# Fitting a nanobody to an mRNA interferase

This site on an mRNA interferase from Bacillales posed a problem of mixed chemistry: nonpolar side chains, which favor burial, lay among charged groups and backbone edges, which need water or a polar partner. All effects on binding below were estimated from computed structures, and none was tested experimentally.

Target sequence: MKRGDVYLADLSPVKGSEQGGKRPVVIIQNNTGNKYSPTVIVAAITGKINKAKIPTHVEIDADTYHLDMDSVILLEQIRTIDKKRLLERLTNLSEEKMKEVDNALAISVDLHPLT

Starting nanobody: QVQLQESGGGLVQAGGSLRLSCAASGGTSNARLMAWFRQAPGKAREFAAGINLSGSRIDYEDSVKGRFTISRDNAKNTMYLQMNSLKPEDTAVYYCAAERRISISGTINWDKLKYWGKGTQVTVSS

The two are predicted to dock like this:
């Protein structure tokens, strides 16, 4: 697994109408951690339905990434999860998209160059 | 070019067995979902069986459970349907279908598969 990979993750337990409690996530952890740690740092992905733009969101195009709908990566919804929660590798993001992710992540956690 | 090619159809007596194959080529070689649908004469096409890429999710229409077994061999890019204990009401054109798109909701919708084969006839005599 590498930084920029998109996985289906089981973030259960689930209740109500959710099918299996499974969600797509992108790996944002560095690749040393991806190799050696039992855990991984991820950001949630969700369908883009009537969402306002905010600087911690990164849009991903359905046609470009072969998704069933236009989607958004939520860099304000970061979790550390056990690797056992990762079910299936779905795709990987381009270097250009990951630069957008890097910028949104920096905004989300207030990382800026010193003046 | 995305192509799905069914084979293995034919005429069989009730109680017999057939094995259908669907060879995928081009853009469907790593399809996320593959399924069999069937269309009996004068009826709407209906879902029979479906399988995801890893084989971890398999769904059957109720009337075929226990008699039909879906499988896939990803190294050969081929999906199979083993049909046992065939009945005259299983007579239909059987279609292979596939989807490459990733579901963001994490749910499977067998009714929205994009790629379709030409079908193979299965006829079960009484």
């Amino acid at each position: 697994m590498k930084r920029g990979d998109v996985y289906l993750a089981d973030l259960s337990p689930v209740k109500g109408s959710e099918q299996g409690g499974k969600r797509p996530v992108v790996i944002i952890q560095n690749n040393t951690g991806n190799k050696y740690s039992p855990t991984v740092i991820v950001a949630a992905i969700t369908g883009k339905i009537n969402k306002a733009k905010i600087p911690t969101h990164v849009e991903i195009d359905a046609d470009t990434y072969h998704l069933d709908m236009d989607s958004v990566i939520l860099l304000e919804q970061i979790r550390t999860i056990d690797k056992k929660r990762l079910l299936e590798r779905l795709t990987n993001l381009s270097e250009e998209k990951m630069k957008e992710v890097d910028n949104a992540l920096a905004i989300s956690v207030d990382l800026h160059p010193l003046t | 070019q995305v192509q799905l090619q069914e084979s293995g159809g034919g005429l069989v007596q009730a109680g017999g067995s057939l094995r259908l194959s669907c060879a995928a080529s081009g853009g469907t070689s790593n399809a996320r979902l593959m399924a069999w649908f069937r269309q009996a004469p004068g009826k709407a096409r209906e879902f029979a069986a479906g399988i995801n890429l890893s084989g971890s999710r398999i769904d059957y229409e109720d009337s075929v459970k226990g008699r039909f077994t879906i499988s896939r061999d990803n190294a050969k890019n081929t999906m199979y349907l083993q049909m046992n204990s065939l009945k005259p009401e299983d007579t239909a054109v059987y279609y292979c279908a596939a989807e490459r798109r990733i579901s963001i909701s994490g749910t499977i919708n067998w009714d929205k598969l994009k790629y379709w084969g030409k079908g193979t006839q299965v006829t079960v005599s009484s």

Numbering runs sequentially along each chain, not by an antibody scheme. Of the nanobody's three binding loops, CDR1 initially supplied Arg32, which formed a salt bridge with target Glu88. In CDR3, Arg101 lay against target Leu67 and Asp68, Ile102 made backbone hydrogen bonds with target His66 and Asp68, and Ile104 nestled among target Pro24, Thr46, Leu67, Met69 and Ser71. Each candidate was compared with the template, meaning the best design up to that point.

## CDR3 and the target's loops

The first candidate carried tyrosine in place of Ile102 and aspartate in place of Ser103, and it was predicted to diminish binding. It could not be placed reliably on the target, so its contacts were unknown. Tyrosine may have fitted poorly where isoleucine had met target Leu67, Leu90 and Thr91, or the new aspartate may have been repelled by target Asp68.

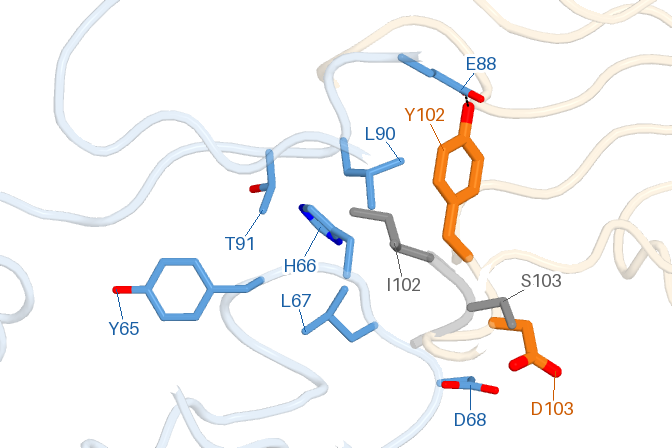
Tyrosine in place of Ile102 and aspartate in place of Ser103, with old side chains gray, new ones orange, and target residues, including Leu67, Asp68 and Leu90, blue. Here and below, any dashes link polar atoms that lie close in one sampled model; some don't hold up in repeat predictions, and the text doesn't count them.

Aspartate in place of Arg100, with serine in place of Gly106, gave a large predicted gain. Arginine had only grazed target His66, and aspartate found no lasting partner, while the new serine brushed target Gly20, Lys22 and Arg23. In CDR2, binder Ser54 gained hydrogen bonds to target Glu88. The loops may therefore have settled better as a whole, though neither mutation could be credited alone. Both entered the template.

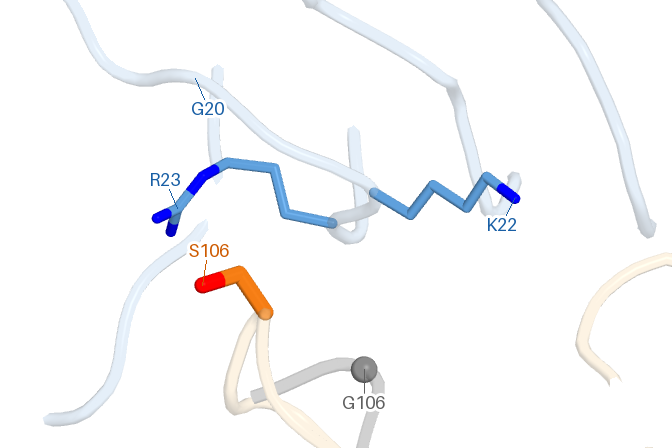
Serine in place of binder Gly106, beside target Gly20, Lys22 and Arg23.

With aspartate in place of Ser103 and glutamate in place of Ile104, the modelled interaction got much weaker. No dependable binding arrangement emerged. Isoleucine had occupied a largely nonpolar pocket, where burying a carboxylate would probably be costly, and both new acids would have been near target Asp68.

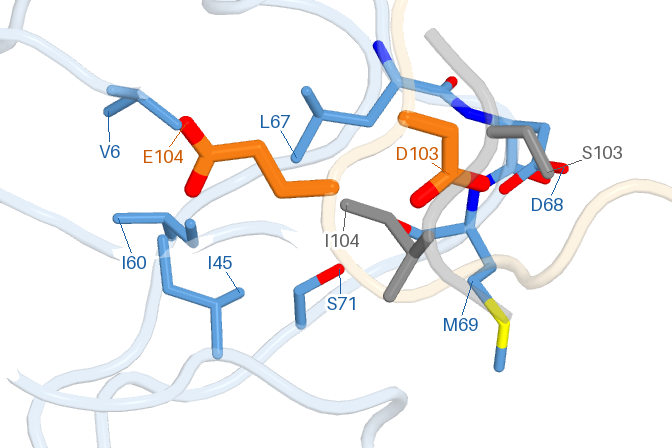
Aspartate in place of Ser103 and glutamate in place of Ile104, overlaid on the template's pose near target Leu67, Asp68 and Met69.

## The CDR1 salt bridge and the middle of CDR3

The next candidate combined phenylalanine in place of Arg32, lysine in place of Arg101 and leucine in place of Ser105. It underperformed badly in silico. Phenylalanine still touched target Leu90 but could reproduce neither the salt bridge to Glu88 nor the hydrogen bonds to the target backbone at Arg89 and Leu90. Lysine lost contact with target His66, while leucine reached Met69. The added nonpolar contact apparently could not repay the missing polar ones.

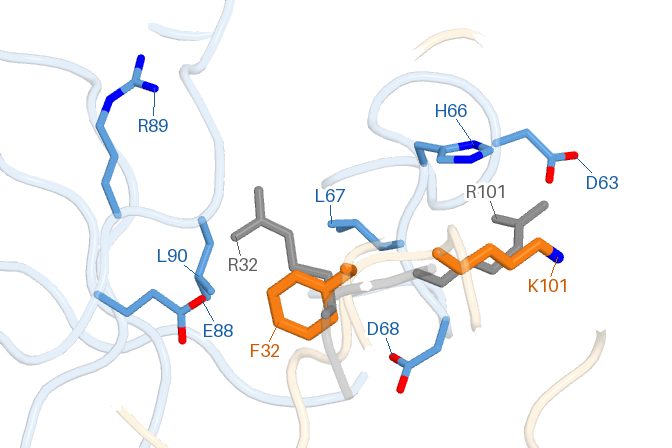
Phenylalanine in place of Arg32 and lysine in place of Arg101, with target His66, Asp68, Glu88 and Leu90.

Aspartate in place of Glu99 and valine in place of Ile104 were together predicted to boost binding. Valine, one carbon smaller, kept isoleucine's pocket contacts and its backbone hydrogen bond to target Asp68. Binder position 99 had no stable contact either way, but neighboring Asp100 now rested against target His66. The shorter side chains may have eased the loop's fit, and both were carried forward.

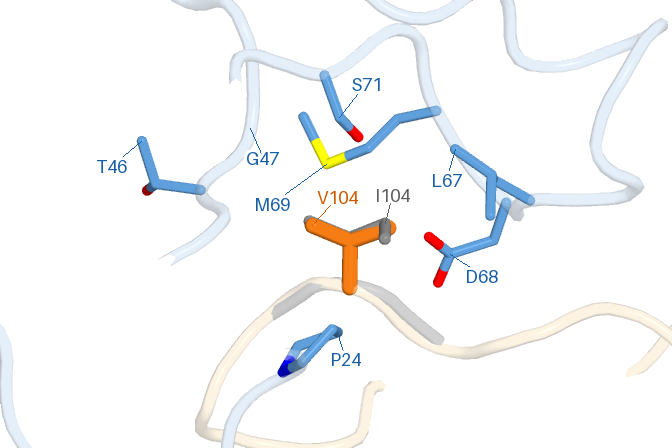
Valine in place of binder Ile104, among target Thr46, Leu67, Met69 and Ser71.

Threonine in place of Asp100, paired with tyrosine in place of Ile102, brought a large predicted loss. Threonine gave up the hydrogen bond that aspartate by then made to target His66. Tyrosine preserved the backbone pairing but traded target Leu67 and Thr91 for Leu8, suggesting that an intact backbone connection was not enough without well-fitted side chains.

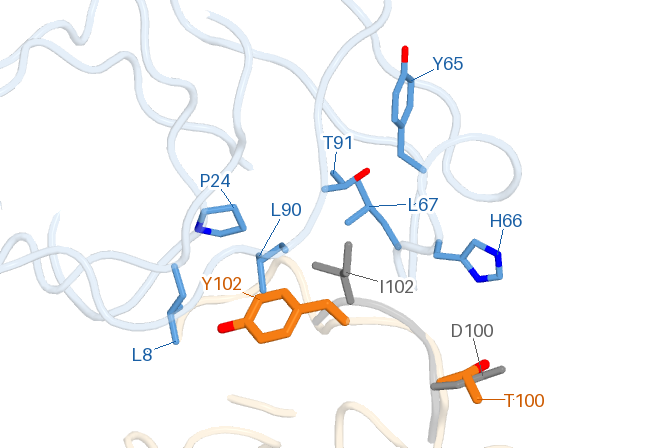
Threonine in place of Asp100 and tyrosine in place of Ile102, near target Leu8, His66, Leu67 and Leu90.

Arginine in place of Ser29 and proline in place of Ser106 left predicted binding essentially unchanged. Neither residue at CDR1 position 29 engaged the target consistently. Proline retained serine's contact with target Gly21 and added Arg23, with no evident net benefit. The template stayed as it was.

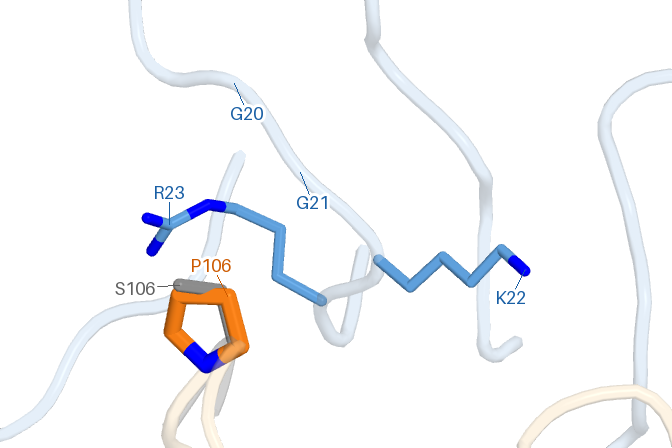
Proline in place of binder Ser106, alongside target Gly20 through Arg23.

When phenylalanine stood in place of Asp100 and leucine in place of Val104, the modelled interaction became far weaker. The hydrogen bond to target His66 disappeared. Leucine shifted toward target Pro24, Ile45 and Leu90 and lost the backbone bond to Asp68. Binder Arg32 and Ser54 also shed contacts, as though a poor fit in CDR3 had disturbed the other loops.

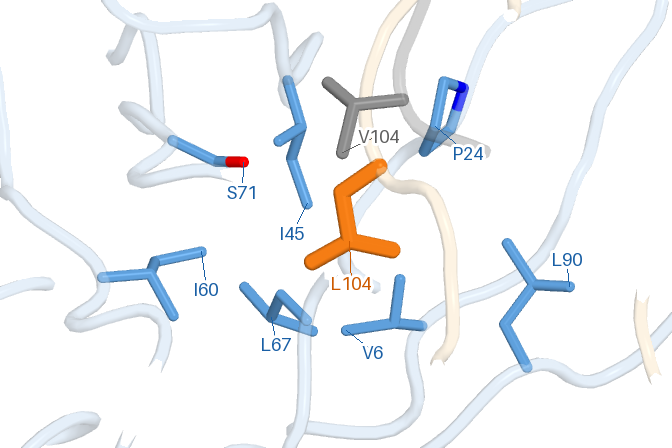
Leucine in place of binder Val104, among target Pro24, Ile45, Leu67 and Leu90.

A candidate with lysine in place of Arg57, leucine in place of Asp100 and alanine in place of Val104 was predicted to diminish binding sharply. In CDR2, lysine kept target Lys22 but lost Leu8, and in CDR3 leucine failed to hold target His66. Alanine retained the backbone bond to target Asp68 but none of valine's packing, presumably because a methyl group was too small for the pocket.

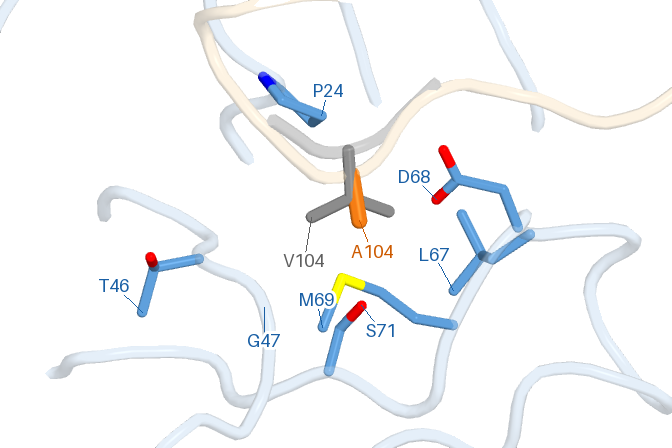
Alanine in place of binder Val104, with target Thr46, Leu67, Asp68 and Ser71.

## The rim around target His66 and Asp68

Carrying arginine in place of Ser29, isoleucine in place of Ala31 and phenylalanine in place of Ser103, the next candidate outperformed the template in silico. This time arginine reached target His66, while isoleucine made no persistent contact. Phenylalanine lay against target Asp68, which serine had only skimmed. Binder Asp100 added a backbone hydrogen bond to target His66, and binder Val104 exchanged target Met69 for Pro24 and Ile45. Fuller coverage of the rim may have seated CDR3 more snugly. The three mutations joined the template, their separate contributions unknown.

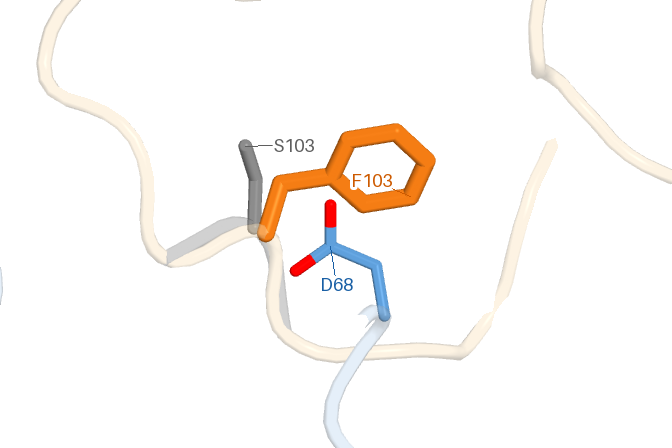
Phenylalanine in place of binder Ser103, next to target Asp68.

## CDR2 and the strand bearing target Glu88

Lysine in place of Arg29 and arginine in place of Ser54 produced a predicted loss. Lysine did not maintain the contact with target His66. Although arginine might seem a natural partner for target Glu88, it merely leaned against that residue, and the hydrogen bonds from binder Ser54 and Asn52 vanished. Geometry seemed to matter more here than opposite charge.

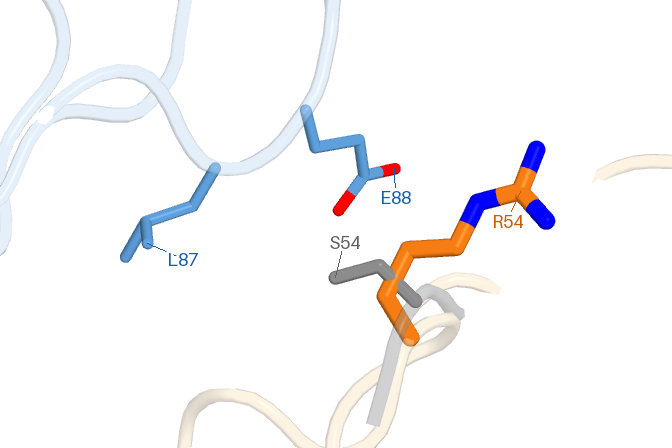
Arginine in place of binder Ser54, beside target Leu87 and Glu88.

With glutamate in place of Ser56 and leucine in place of Arg57, the nanobody underperformed in silico. Glutamate kept serine's backbone bond to target Lys22 and its contact with Leu87, but formed no salt bridge. Leucine, like lysine earlier, missed target Leu8, perhaps for lack of arginine's reach.

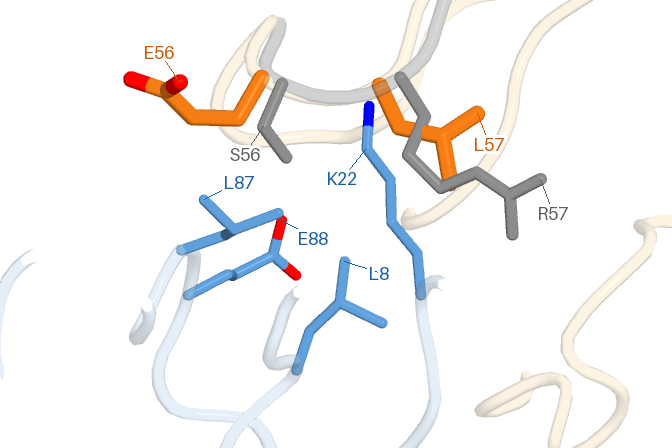
Glutamate in place of Ser56 and leucine in place of Arg57, near target Leu8, Lys22 and Leu87.

Histidine in place of Ser54, phenylalanine in place of Arg101 and glutamine in place of Ile102 led to a steep predicted loss. The complex was too uncertain for its contacts to explain the result. Plausibly, histidine disrupted the hydrogen bonds to target Glu88, phenylalanine removed a helpful charge near Asp68, or glutamine was too polar for the target's Leu67 and Leu90.

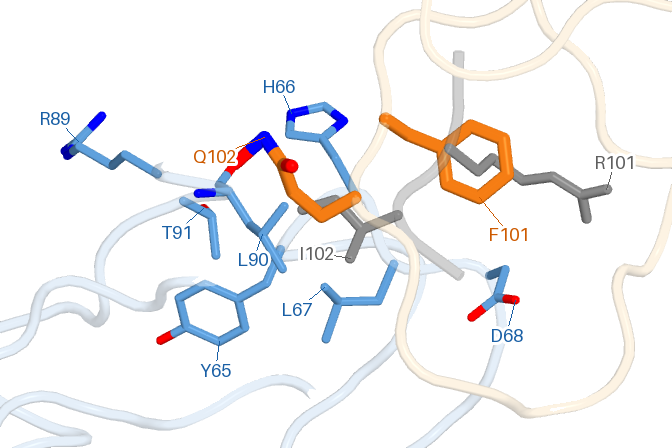
Phenylalanine in place of Arg101 and glutamine in place of Ile102, with target His66, Leu67, Asp68 and Leu90.

Threonine in place of Ser54, together with arginine in place of Ser56, made the modelled interaction weaker. Threonine hydrogen-bonded to the backbone of target Leu87 instead of to Glu88. Arginine bonded to the backbone of target Leu86, giving up the link to Lys22, and binder Arg57 lost target Leu8. The new hydrogen bonds appeared to be poor substitutes for the old.

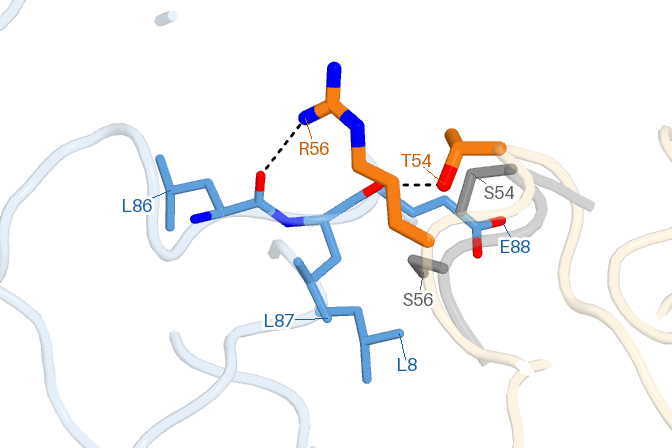
Threonine in place of Ser54 and arginine in place of Ser56, beside target Leu8, Leu86, Leu87 and Glu88.

Threonine in place of Ser54 appeared again, now with leucine in place of Val104, and the predicted loss was large. Threonine touched target Glu88 without hydrogen bonding. Leucine kept target Pro24 and Leu67 but lost Ile45, Thr46 and Ser71. Unlike valine and isoleucine, leucine does not branch at its first side-chain carbon, so its shape may have suited the pocket less well.

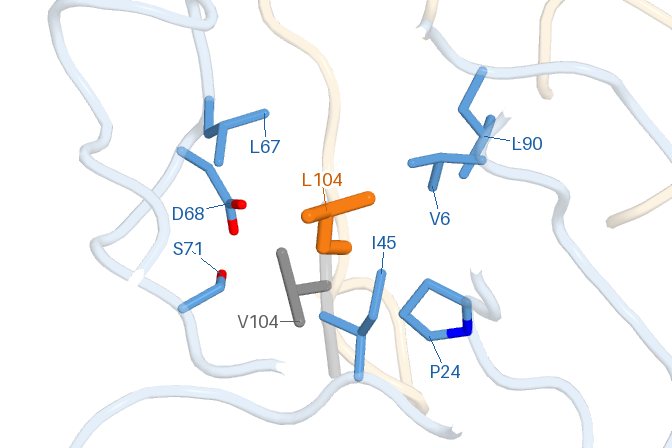
Leucine in place of binder Val104, among target Pro24, Ile45, Leu67 and Ser71.

## The flanks of CDR3

Tryptophan in place of Phe103 and glycine in place of Ser106 were predicted to diminish binding. The larger ring still met target Asp68 but found no further partner. Glycine lost target Gly21 and only brushed Lys22, while binder Asp100 lost its backbone bond to target His66. Greater loop flexibility or the ring's bulk could have been responsible.

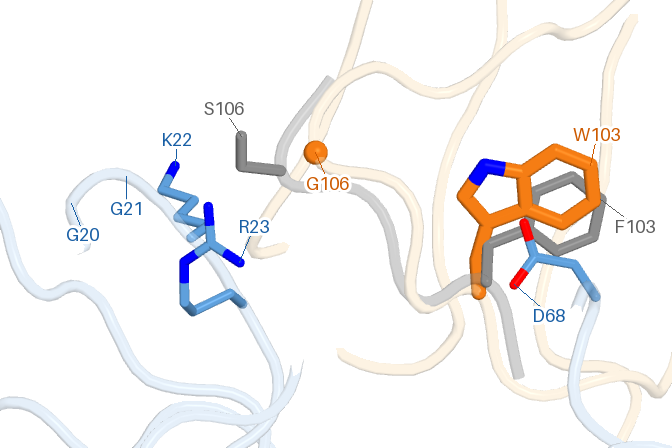
Tryptophan in place of Phe103 and glycine in place of Ser106, with target Gly21, Lys22 and Asp68.

A candidate bearing tyrosine in place of Ser56, glutamate in place of Asp100 and histidine in place of Arg101 underperformed by a wide margin in silico. Tyrosine and histidine preserved their predecessors' contacts. Glutamate, despite sharing aspartate's charge, lost both hydrogen bonds to target His66, and binder Arg32, Leu53 and Ser54 each lost a contact. Its extra length was a plausible cause, although the mutation was not tested alone.

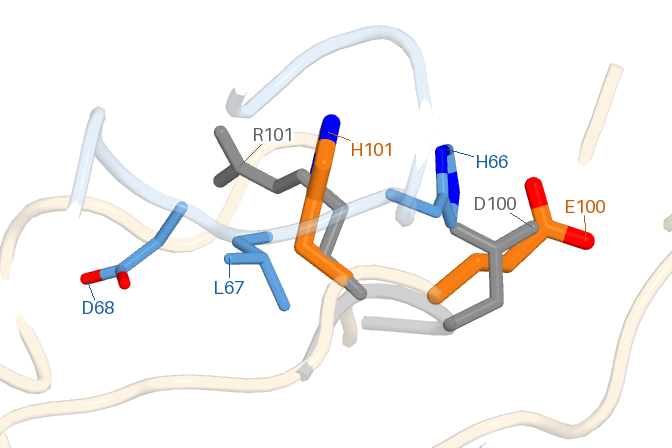
Glutamate in place of Asp100 and histidine in place of Arg101, against target His66, Leu67 and Asp68.

## The whole interface

The best design was the template containing Arg29, Ile31, Asp99, Asp100, Phe103, Val104 and Ser106. It showed a large predicted gain over the starting nanobody, and its interface was modelled with confidence.

Final nanobody: QVQLQESGGGLVQAGGSLRLSCAASGGTRNIRLMAWFRQAPGKAREFAAGINLSGSRIDYEDSVKGRFTISRDNAKNTMYLQMNSLKPEDTAVYYCAADDRIFVSSTINWDKLKYWGKGTQVTVSS

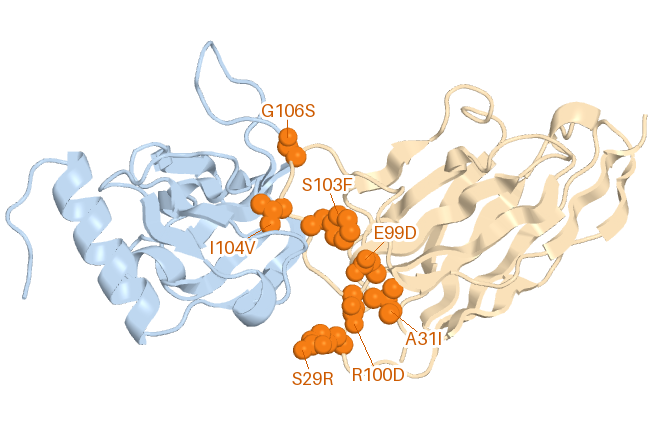
The final complex, with the target pale blue, the binder pale orange and side chains that differ from the start as orange spheres.

Because mutations always came in groups, preferences at single positions remained inferences. The predictions favored a CDR3 whose backbone hydrogen-bonded to target His66 and Asp68, anchored by branched nonpolar side chains: isoleucine at binder position 102 and valine or isoleucine at 104. Around these, they favored binder Asp100 for its bonds to target His66, Arg101 and Phe103 against target Asp68, and Ser106 beside target Gly21. Target Glu88 was best served by a salt bridge from binder Arg32 and hydrogen bonds from Asn52 and a small Ser54, while binder Arg29 and Arg57 supplied reach at the edges.

The predictions disfavored candidates with an acid at binder position 103 or 104, tyrosine or glutamine at 102, leucine or alanine at 104, anything larger than serine at 54 or 56, or a replacement for Arg32 or Asp100. Overall, they favored closely sized side chains that filled the nonpolar pocket and left the surrounding hydrogen bonds intact.